# Fitting a helical minibinder to a thioesterase surface

A protein surface that mixes polar and nonpolar groups makes conflicting demands on a partner. Burying its hydrocarbon is favorable, but covering its amides and charges strips them of water, a cost that must be repaid with hydrogen bonds or salt bridges. The site considered here, a patch of helices and loops on a thioesterase superfamily protein from Ectothiorhodospiraceae, poses this problem to a helical minibinder of 81 residues.

Target sequence: MNQNTDTTLLAEAEIPVRWGDMDALGHVNNTIYFRYFEQVRIEWLQQIGVGESVGGGTALGPVVVNAFCEFRRAIVYPATLNVRMFGDTPRRSSFDTRYEIRDAGDGGVVYATGSARVVWVDHHAGRAVAVPANVRALLPAS

Starting binder sequence: SIEEQVEAILREAGFGPERAPAATEVFLRLLERLLALGSYKARLRNANKMFNEFVKEVKFENVTDDIAVKLVRVIYAAINS

In silico complex, binder last:
């Protein structure tokens, strides 16, 4: 299929909202939306064999250097979320991911959109390295 | 064919006329092993390991990003077919 101009779908997850995700105002706390982004990102990395020991001490791996979220509709427990992650055309050592959070039962309901910049690093050297070929091959052509 | 694609990529990478066919046979053997894994998810998860094993086995020194992406895309195309 044709890719979008600068993005391609990388991963999709259904995530049940937990009661404890809500704050005293009765909605999912804004900081928790970033955990939903992280969840789908980690699942994707595991699916493609990056970080099979995520948190397990491999020398090379992805780090997030920034992230932001546009909060379009409050999420209230109970709900199940459909979280999609897209990837943009990469640079040598980095690429941007983009996110959509929708209701799993009604895809017309959009709760949030967001993004995160991923950089591949050598943790021992503390330096950026090239995005691995298996990751790069899944991203839009450069 | 996959064989022709891989050999052309290896020749582009500077493999000589004897080395390119030999390295292609290694690639095909590893690819068959990968495709024999029972599920799409297993094949996808192991594609990078297969590629790294290929690079090591044929002593592919200093593979460029462009060449690596071309070879991995052949692997992904085979997984998806």
């Amino acid at each position: 299929m044709n890719q979008n101009t600068d993005t391609t779908l990388l991963a999709e997850a259904e995530i049940p909202v937990r009661w404890g995700d809500m704050d005293a105002l009765g909605h999912v706390n804004n900081t928790i939306y970033f955990r939903y982004f992280e969840q789908v990102r980690i699942e994707w990395l595991q699916q493609i064999g990056v970080g099979e020991s995520v948190g397990g001490g491999t020398a090379l791996g992805p780090v997030v250097v920034n992230a932001f979220c546009e909060f379009r509709r409050a999420i209230v427990y109970p709900a199940t979320l459909n979280v999609r992650m897209f990837g943009d055309t990469p640079r040598r050592s980095s690429f941007d991911t983009r996110y959509e959070i929708r209701d799993a039962g009604d895809g017309g309901v959009v709760y949030a959109t967001g993004s995160a910049r991923v950089v591949w690093v050598d943790h021992h050297a503390g330096r950026a390295v090239a995005v691995p070929a298996n990751v790069r091959a899944l991203l839009p052509a450069s | 064919s996959i064989e022709e694609q891989v050999e052309a990529i290896l020749r582009e990478a500077g493999f000589g006329p004897e080395r390119a066919p030999a390295a292609t046979e290694v690639f095909l053997r590893l690819l068959e092993r990968l495709l024999a894994l029972g599920s799409y998810k297993a094949r996808l998860r192991n594609a990078n390991k297969m590629f790294n094993e290929f690079v090591k086995e044929v002593k592919f020194e200093n593979v460029t990003d462009d060449i690596a992406v071309k070879l991995v895309r052949v692997i992904y195309a085979a997984i998806n077919s």

All structures here are models, and every effect on binding is predicted from those models rather than measured. Each design is made from, and compared with, the best one so far, called the template. Edits are always in the binder. The first template is the starting sequence, which has no reliably modelled position on the target.

## V69T

V69, in helix 4, has no assignable target contacts. Threonine keeps its branched shape but trades a methyl group for a hydroxyl. The edit is predicted to be neutral, and the binder's placement stays uncertain. The template keeps valine.

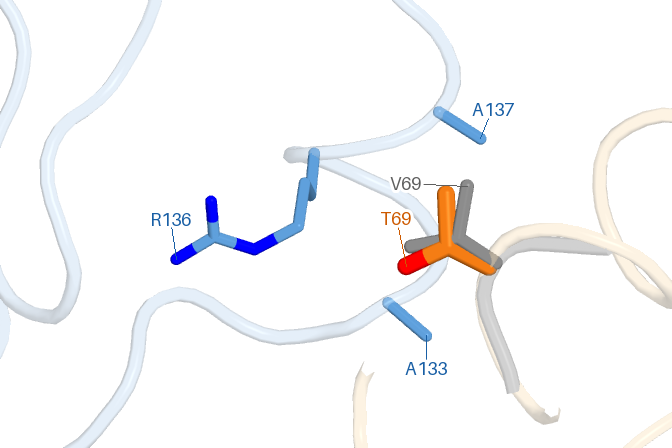
V69T near target A133, R136 and A137, with the old side chain gray, the new one orange and target residues blue. Here and below, any dashes link polar atoms that lie close in one sampled model; the text follows the consensus of the predictions, so the two can differ.

## L44R

In helix 3, L44, whose partners are unknown, gives way to a long, positively charged arginine. Predicted affinity decreases. No dependable binding mode emerges, though a charge may be poorly tolerated where hydrocarbon used to be.

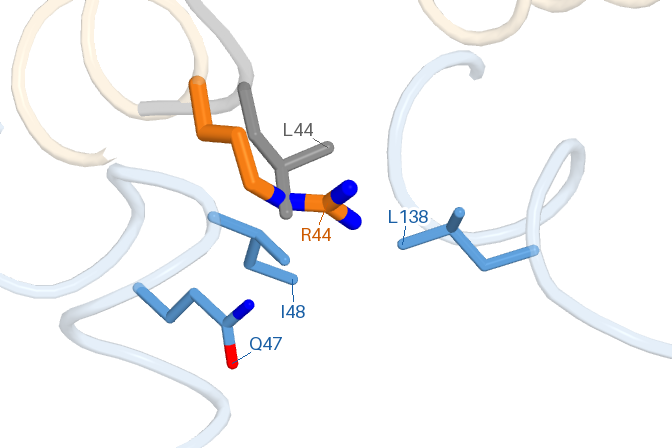
L44R with target Q47, I48 and L138.

## R45L

The neighboring R45 also lacks defined contacts, and it undergoes the reverse exchange, from charged to nonpolar. This is predicted to diminish binding. The complex remains ill defined; one possibility is that the position needs arginine's charge or its hydrogen bond donors.

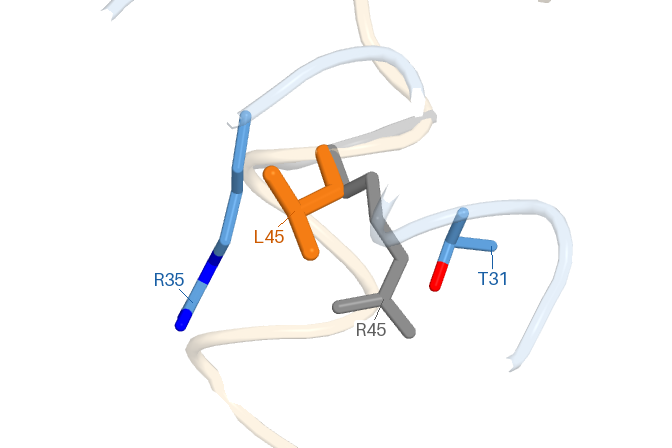
R45L with target T31 and R35, the old binder overlaid on the new pose.

## Y76A

Y76, in helix 4, cannot yet be paired with any target residue. Alanine removes both its ring and its hydroxyl. The result is a predicted loss, with docking still unresolved. A large surface available for packing has gone, which may account for it.

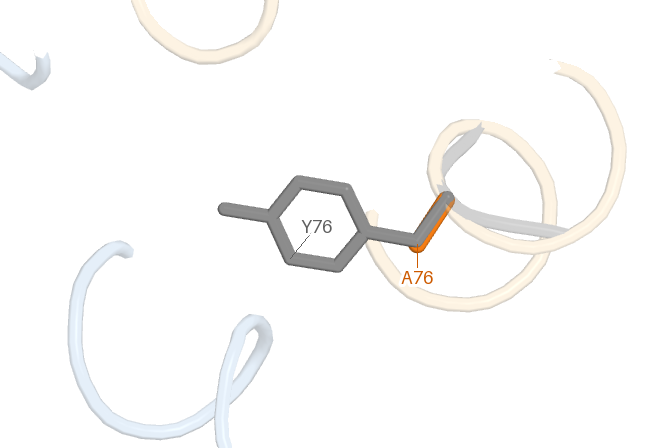
Y76A, the old binder overlaid on the new pose, with no target residue close enough to show.

## P21R

P21 lies in helix 2 and has no known partner. Arginine replaces its rigid ring with a flexible, charged chain. Predicted affinity is essentially unchanged, and the binder still finds no definite seat. The edit is not retained.

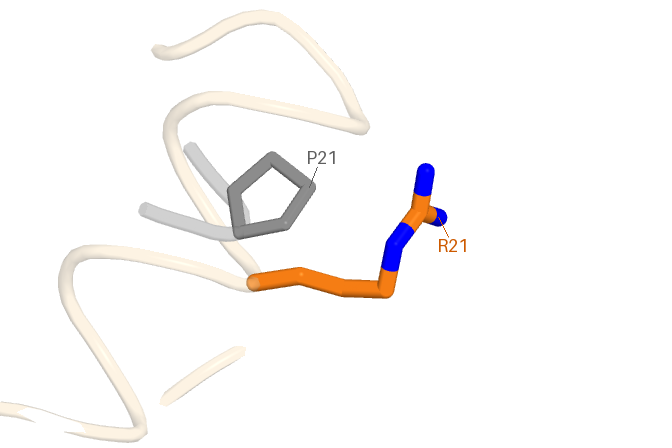
P21R, with no target residue close enough to show.

## R73D

At R73 in helix 4, where contacts are likewise undetermined, aspartate shortens the side chain and reverses its charge. The edit is predicted to be deleterious. Without a trustworthy complex, the effects of reach, charge and aspartate's low helix propensity cannot be separated.

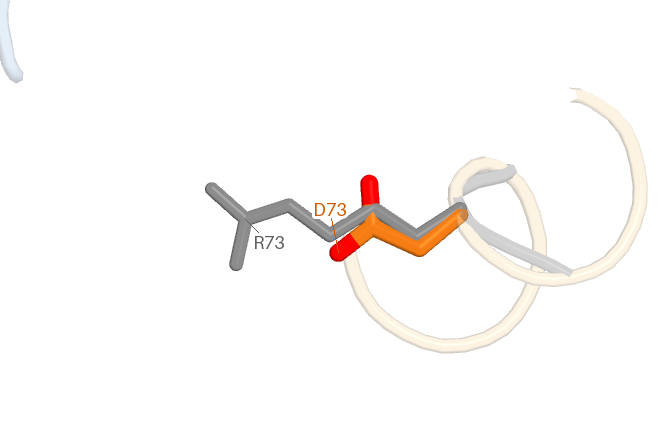
R73D, the old binder overlaid on the new pose, with no target residue close enough to show.

## V72A

V72, another helix 4 residue without established contacts, is trimmed to alanine. Binding is predicted to weaken, and the orientation stays in doubt. Alanine generally suits helices better than valine, so the missing nonpolar bulk is the more plausible cause.

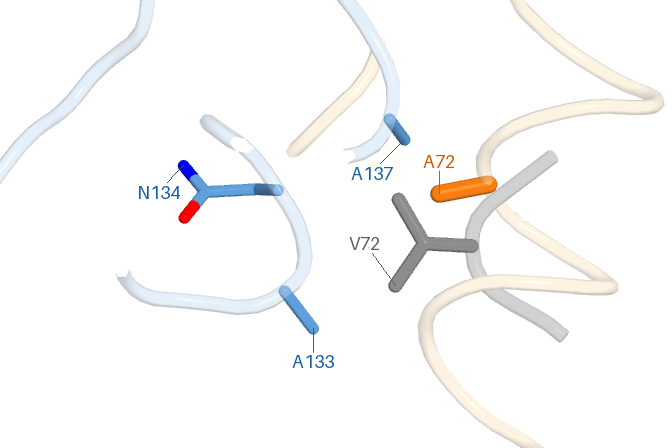
V72A with target A133, N134 and A137.

## L44I/Y76E

Neither L44 nor Y76 has defined partners. Here the leucine becomes its branched isomer, and the tyrosine becomes a negatively charged glutamate. Together they give a predicted loss. No credible interface appears, and either edit could be responsible.

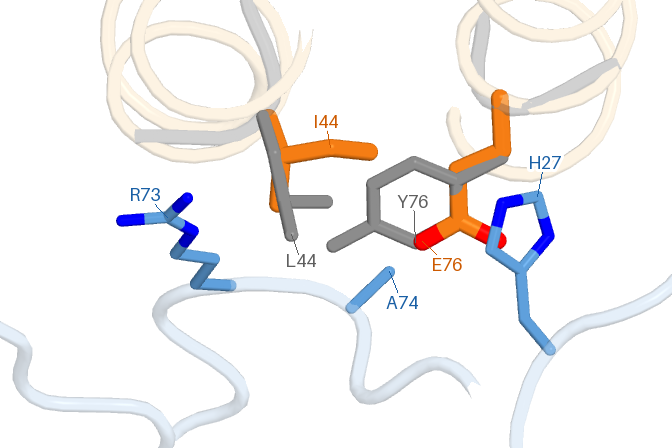
L44I/Y76E with the target's H27, R73 and A74, the old binder overlaid on the new pose.

## Y76W

Tryptophan offers a larger aromatic system in place of Y76, whose role is still undefined. Predicted affinity falls, and the placement remains tentative. Since alanine also fares worse than tyrosine, the position may need a particular shape more than sheer size.

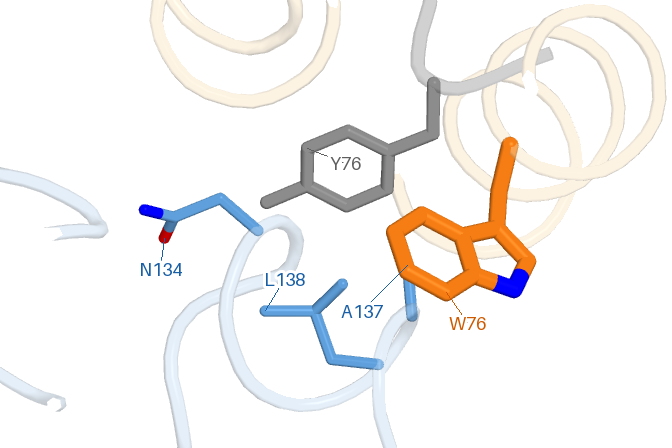
Y76W with target N134, A137 and L138.

## Y76H

Histidine replaces the same unassigned tyrosine with a smaller, more polar ring. This is predicted to be deleterious. No reliable contacts can be read from the model, but a ring capable of hydrogen bonding is apparently not sufficient.

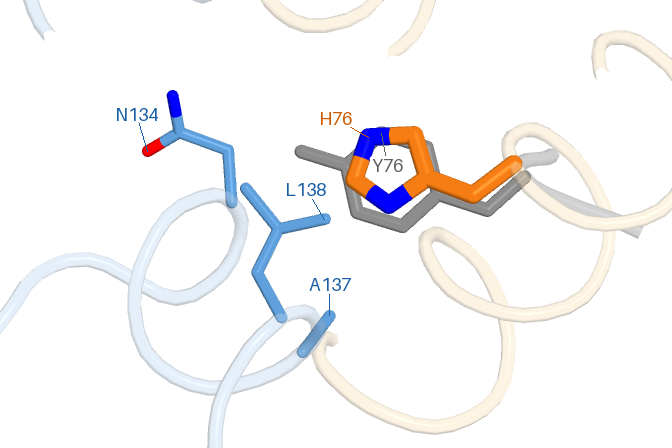
Y76H with target N134, A137 and L138.

## V69I

Isoleucine adds one carbon to V69, which still has no identified partner. The edit is predicted to diminish binding, and the complex stays uncertain. Threonine, close to valine in size, is tolerated, so space here may be limited.

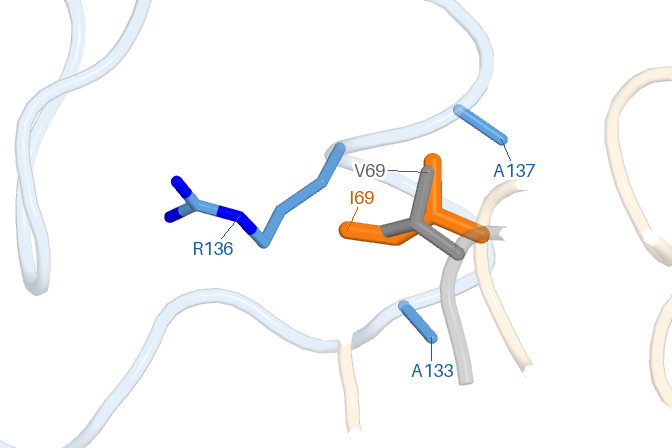
V69I with target A133, R136 and A137.

## L44Y/R45L

The adjacent L44 and R45, both without settled contacts, become tyrosine and leucine, making this part of helix 3 more aromatic and less charged. Predicted affinity decreases, with no firm binding mode. R45L is unfavorable alone, so the result says little about tyrosine except that it fails to rescue the design.

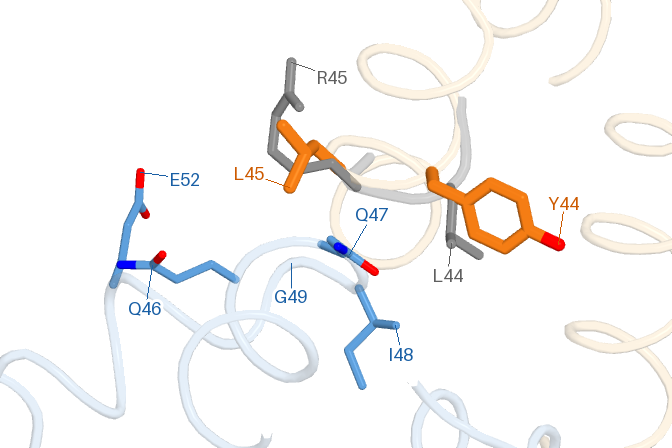
L44Y/R45L with target Q46, Q47, I48, G49 and E52.

## Y76R

Arginine offers length and hydrogen bond donors in place of Y76, whose partners remain unknown. The outcome is a predicted loss. The binder's position is again unresolved, but a flexible cation seems a poor substitute for the phenol ring.

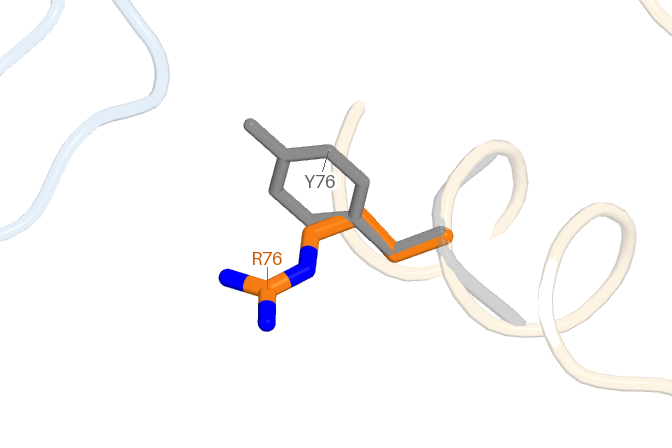
Y76R, the old binder overlaid on the new pose, with no target residue close enough to show.

## Y76E

Glutamate now replaces the unassigned Y76 with L44 left intact. Binding is predicted to weaken, and no dependable interface forms. This edit could explain the loss with L44I/Y76E, leaving isoleucine's effect open. Small, charged and alternative aromatic residues all fall short of tyrosine.

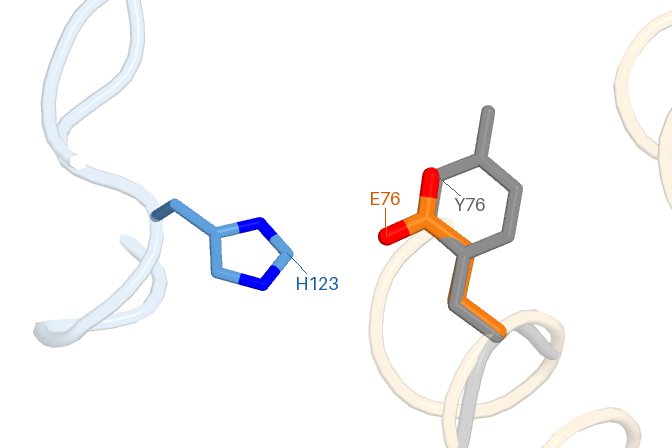
Y76E with target H123, the old binder overlaid on the new pose.

## R45I

R45, still without a known partner, is exchanged for the branched hydrocarbon of isoleucine. The edit is predicted to be deleterious, and docking remains ambiguous. Two nonpolar replacements now behave alike, suggesting that arginine's polar end matters.

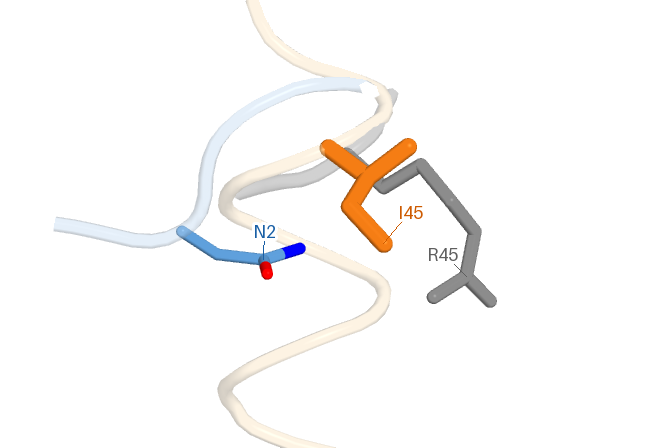
R45I with target N2, the old binder overlaid on the new pose.

## A68Y

A68 is a small helix 4 residue with no assigned contacts, and tyrosine greatly enlarges it. Predicted affinity drops. Crowding is conceivable, but the model is too uncertain to supply an explanation. The starting sequence remains the template.

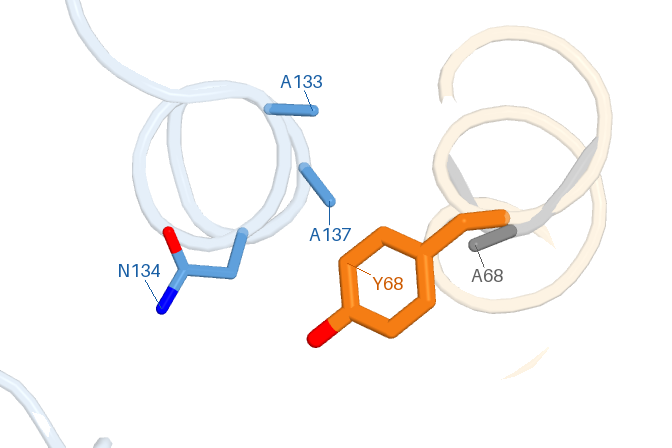
A68Y with target A133, N134 and A137, the old binder overlaid on the new pose.

## V72F

V72, which has no established partners, is enlarged to phenylalanine, a flat nonpolar ring with a longer reach. The result is a large predicted gain, and this design becomes the template.

The binder now has a well-defined position, with F72 resting against target A133 and N134. Alanine's small side chain leaves room for a partner to approach the target helix closely, and the ring probably fills space that valine cannot reach. This fits the loss with V72A: across these three residues, predicted affinity rises with nonpolar size.

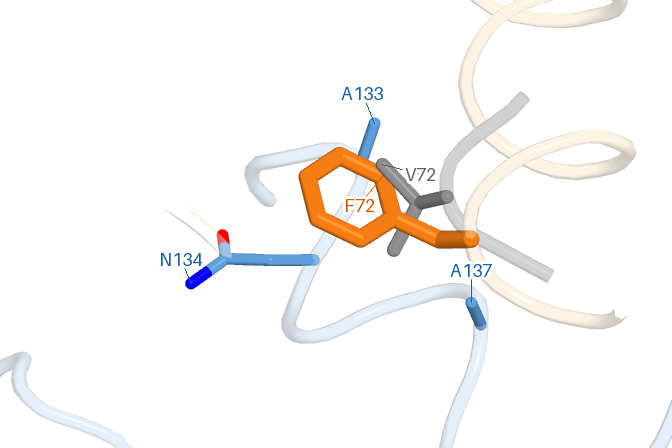
V72F with target A133, N134 and A137.

## V69T/F72M

In the new template, V69 touches target A133, R136 and A137, while F72 lies against A133 and N134. This design puts threonine at 69 and a flexible methionine at 72. The pair is predicted to boost binding, and both edits enter the template.

M72 keeps both of the ring's partners, so an aromatic residue is apparently not essential. T69 contacts R136 and A137 but no longer A133, and binder R73 loses a hydrogen bond to the backbone of target L139. These contacts do not explain the gain. Methionine may mold better to the surface, or threonine may suit the polar surroundings of R136. Neither can take the credit, since V69T was neutral only in an earlier template and F72M is not tested alone.

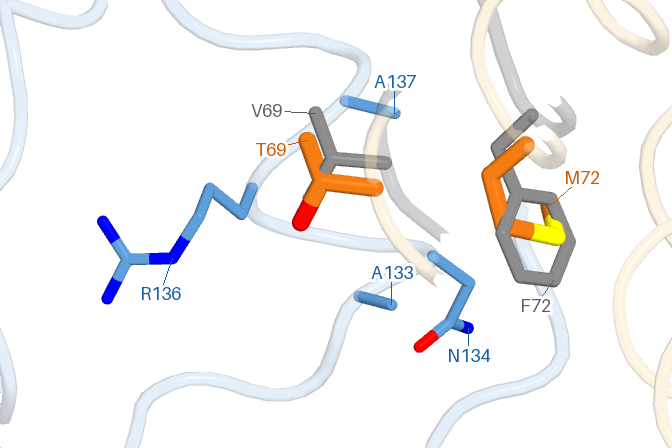
V69T/F72M with target A133, N134, R136 and A137.

## D65L

D65, one turn along helix 4 from T69, only grazes target A130. Leucine has a similar branching pattern but replaces the carboxylate with hydrocarbon. The edit is predicted to be beneficial and is carried forward.

L65 packs against target A133 and R136, and binder R73 gains a hydrogen bond to the backbone of R136. Aspartate might seem the natural partner for an arginine, but D65 forms no salt bridge with it in the model. Leucine probably does better by covering the alanine and the hydrocarbon stem of the arginine, without the cost of desolvating a charge.

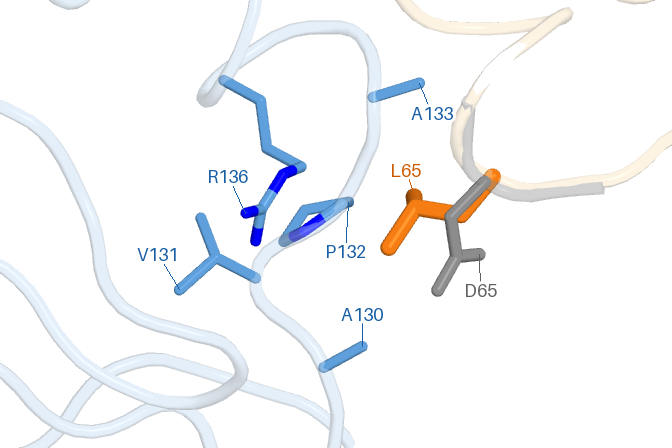
D65L with target A130, V131, P132, A133 and R136.

## What this target asks of a binder

The best design overall is D65L/V69T/V72M relative to the start, with a large predicted gain and a confidently modelled interface.

Best binder sequence: SIEEQVEAILREAGFGPERAPAATEVFLRLLERLLALGSYKARLRNANKMFNEFVKEVKFENVTLDIATKLMRVIYAAINS

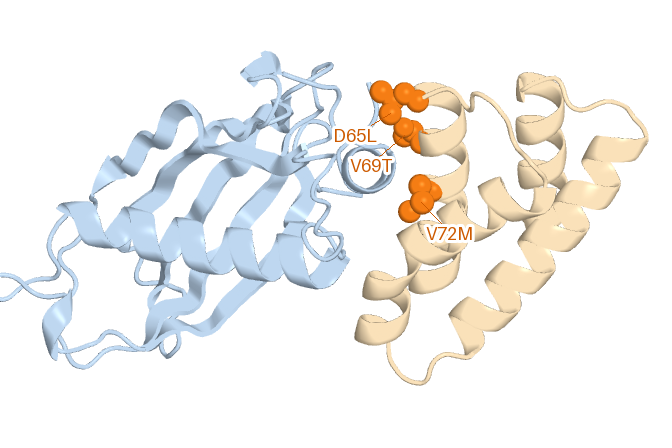
The whole final complex, with the target pale blue, the binder pale orange and the side chains that differ from the start as orange spheres.

The predictions favor a continuous face of binder helix 4 laid against the target helix that carries A133 to L138. Position 72 appears to need a long or bulky nonpolar side chain over A133 and N134, such as methionine or phenylalanine. Leucine is preferred to aspartate at 65, extending the packing over A133 and R136. Between them, position 69 suits a compact residue, threonine or valine, against R136 and A137.

Farther along, the favored residues combine packing with hydrogen bonds to the target backbone. Binder R73 bonds to R136 and rests on A137 and A141. Binder Y76 bonds to N134 and packs against N134, A137 and L138, a double role that may explain why every replacement tried is a predicted loss.

Helix 3 supplies a second patch. Binder L44 lies against target Q47 and I48, favoring hydrocarbon over arginine. Binder R45 forms a salt bridge with target E52 and a hydrogen bond to the backbone of Q46, neither of which leucine or isoleucine side chains can make. Binder K49 also pairs with E52, and binder N48 touches target N134, although neither is tested by an edit.

The predictions argue against shrinking 72, enlarging 68 to tyrosine or 69 to isoleucine, placing arginine at 44 or aspartate at 73, making 45 nonpolar, and replacing Y76. These cautions come from designs without a reliable binding mode, so their structural explanations are inferred from the final model. The best-supported preference is for nonpolar side chains that reach the surface around target A133, with the binder's arginines and tyrosine kept to meet the polar groups nearby.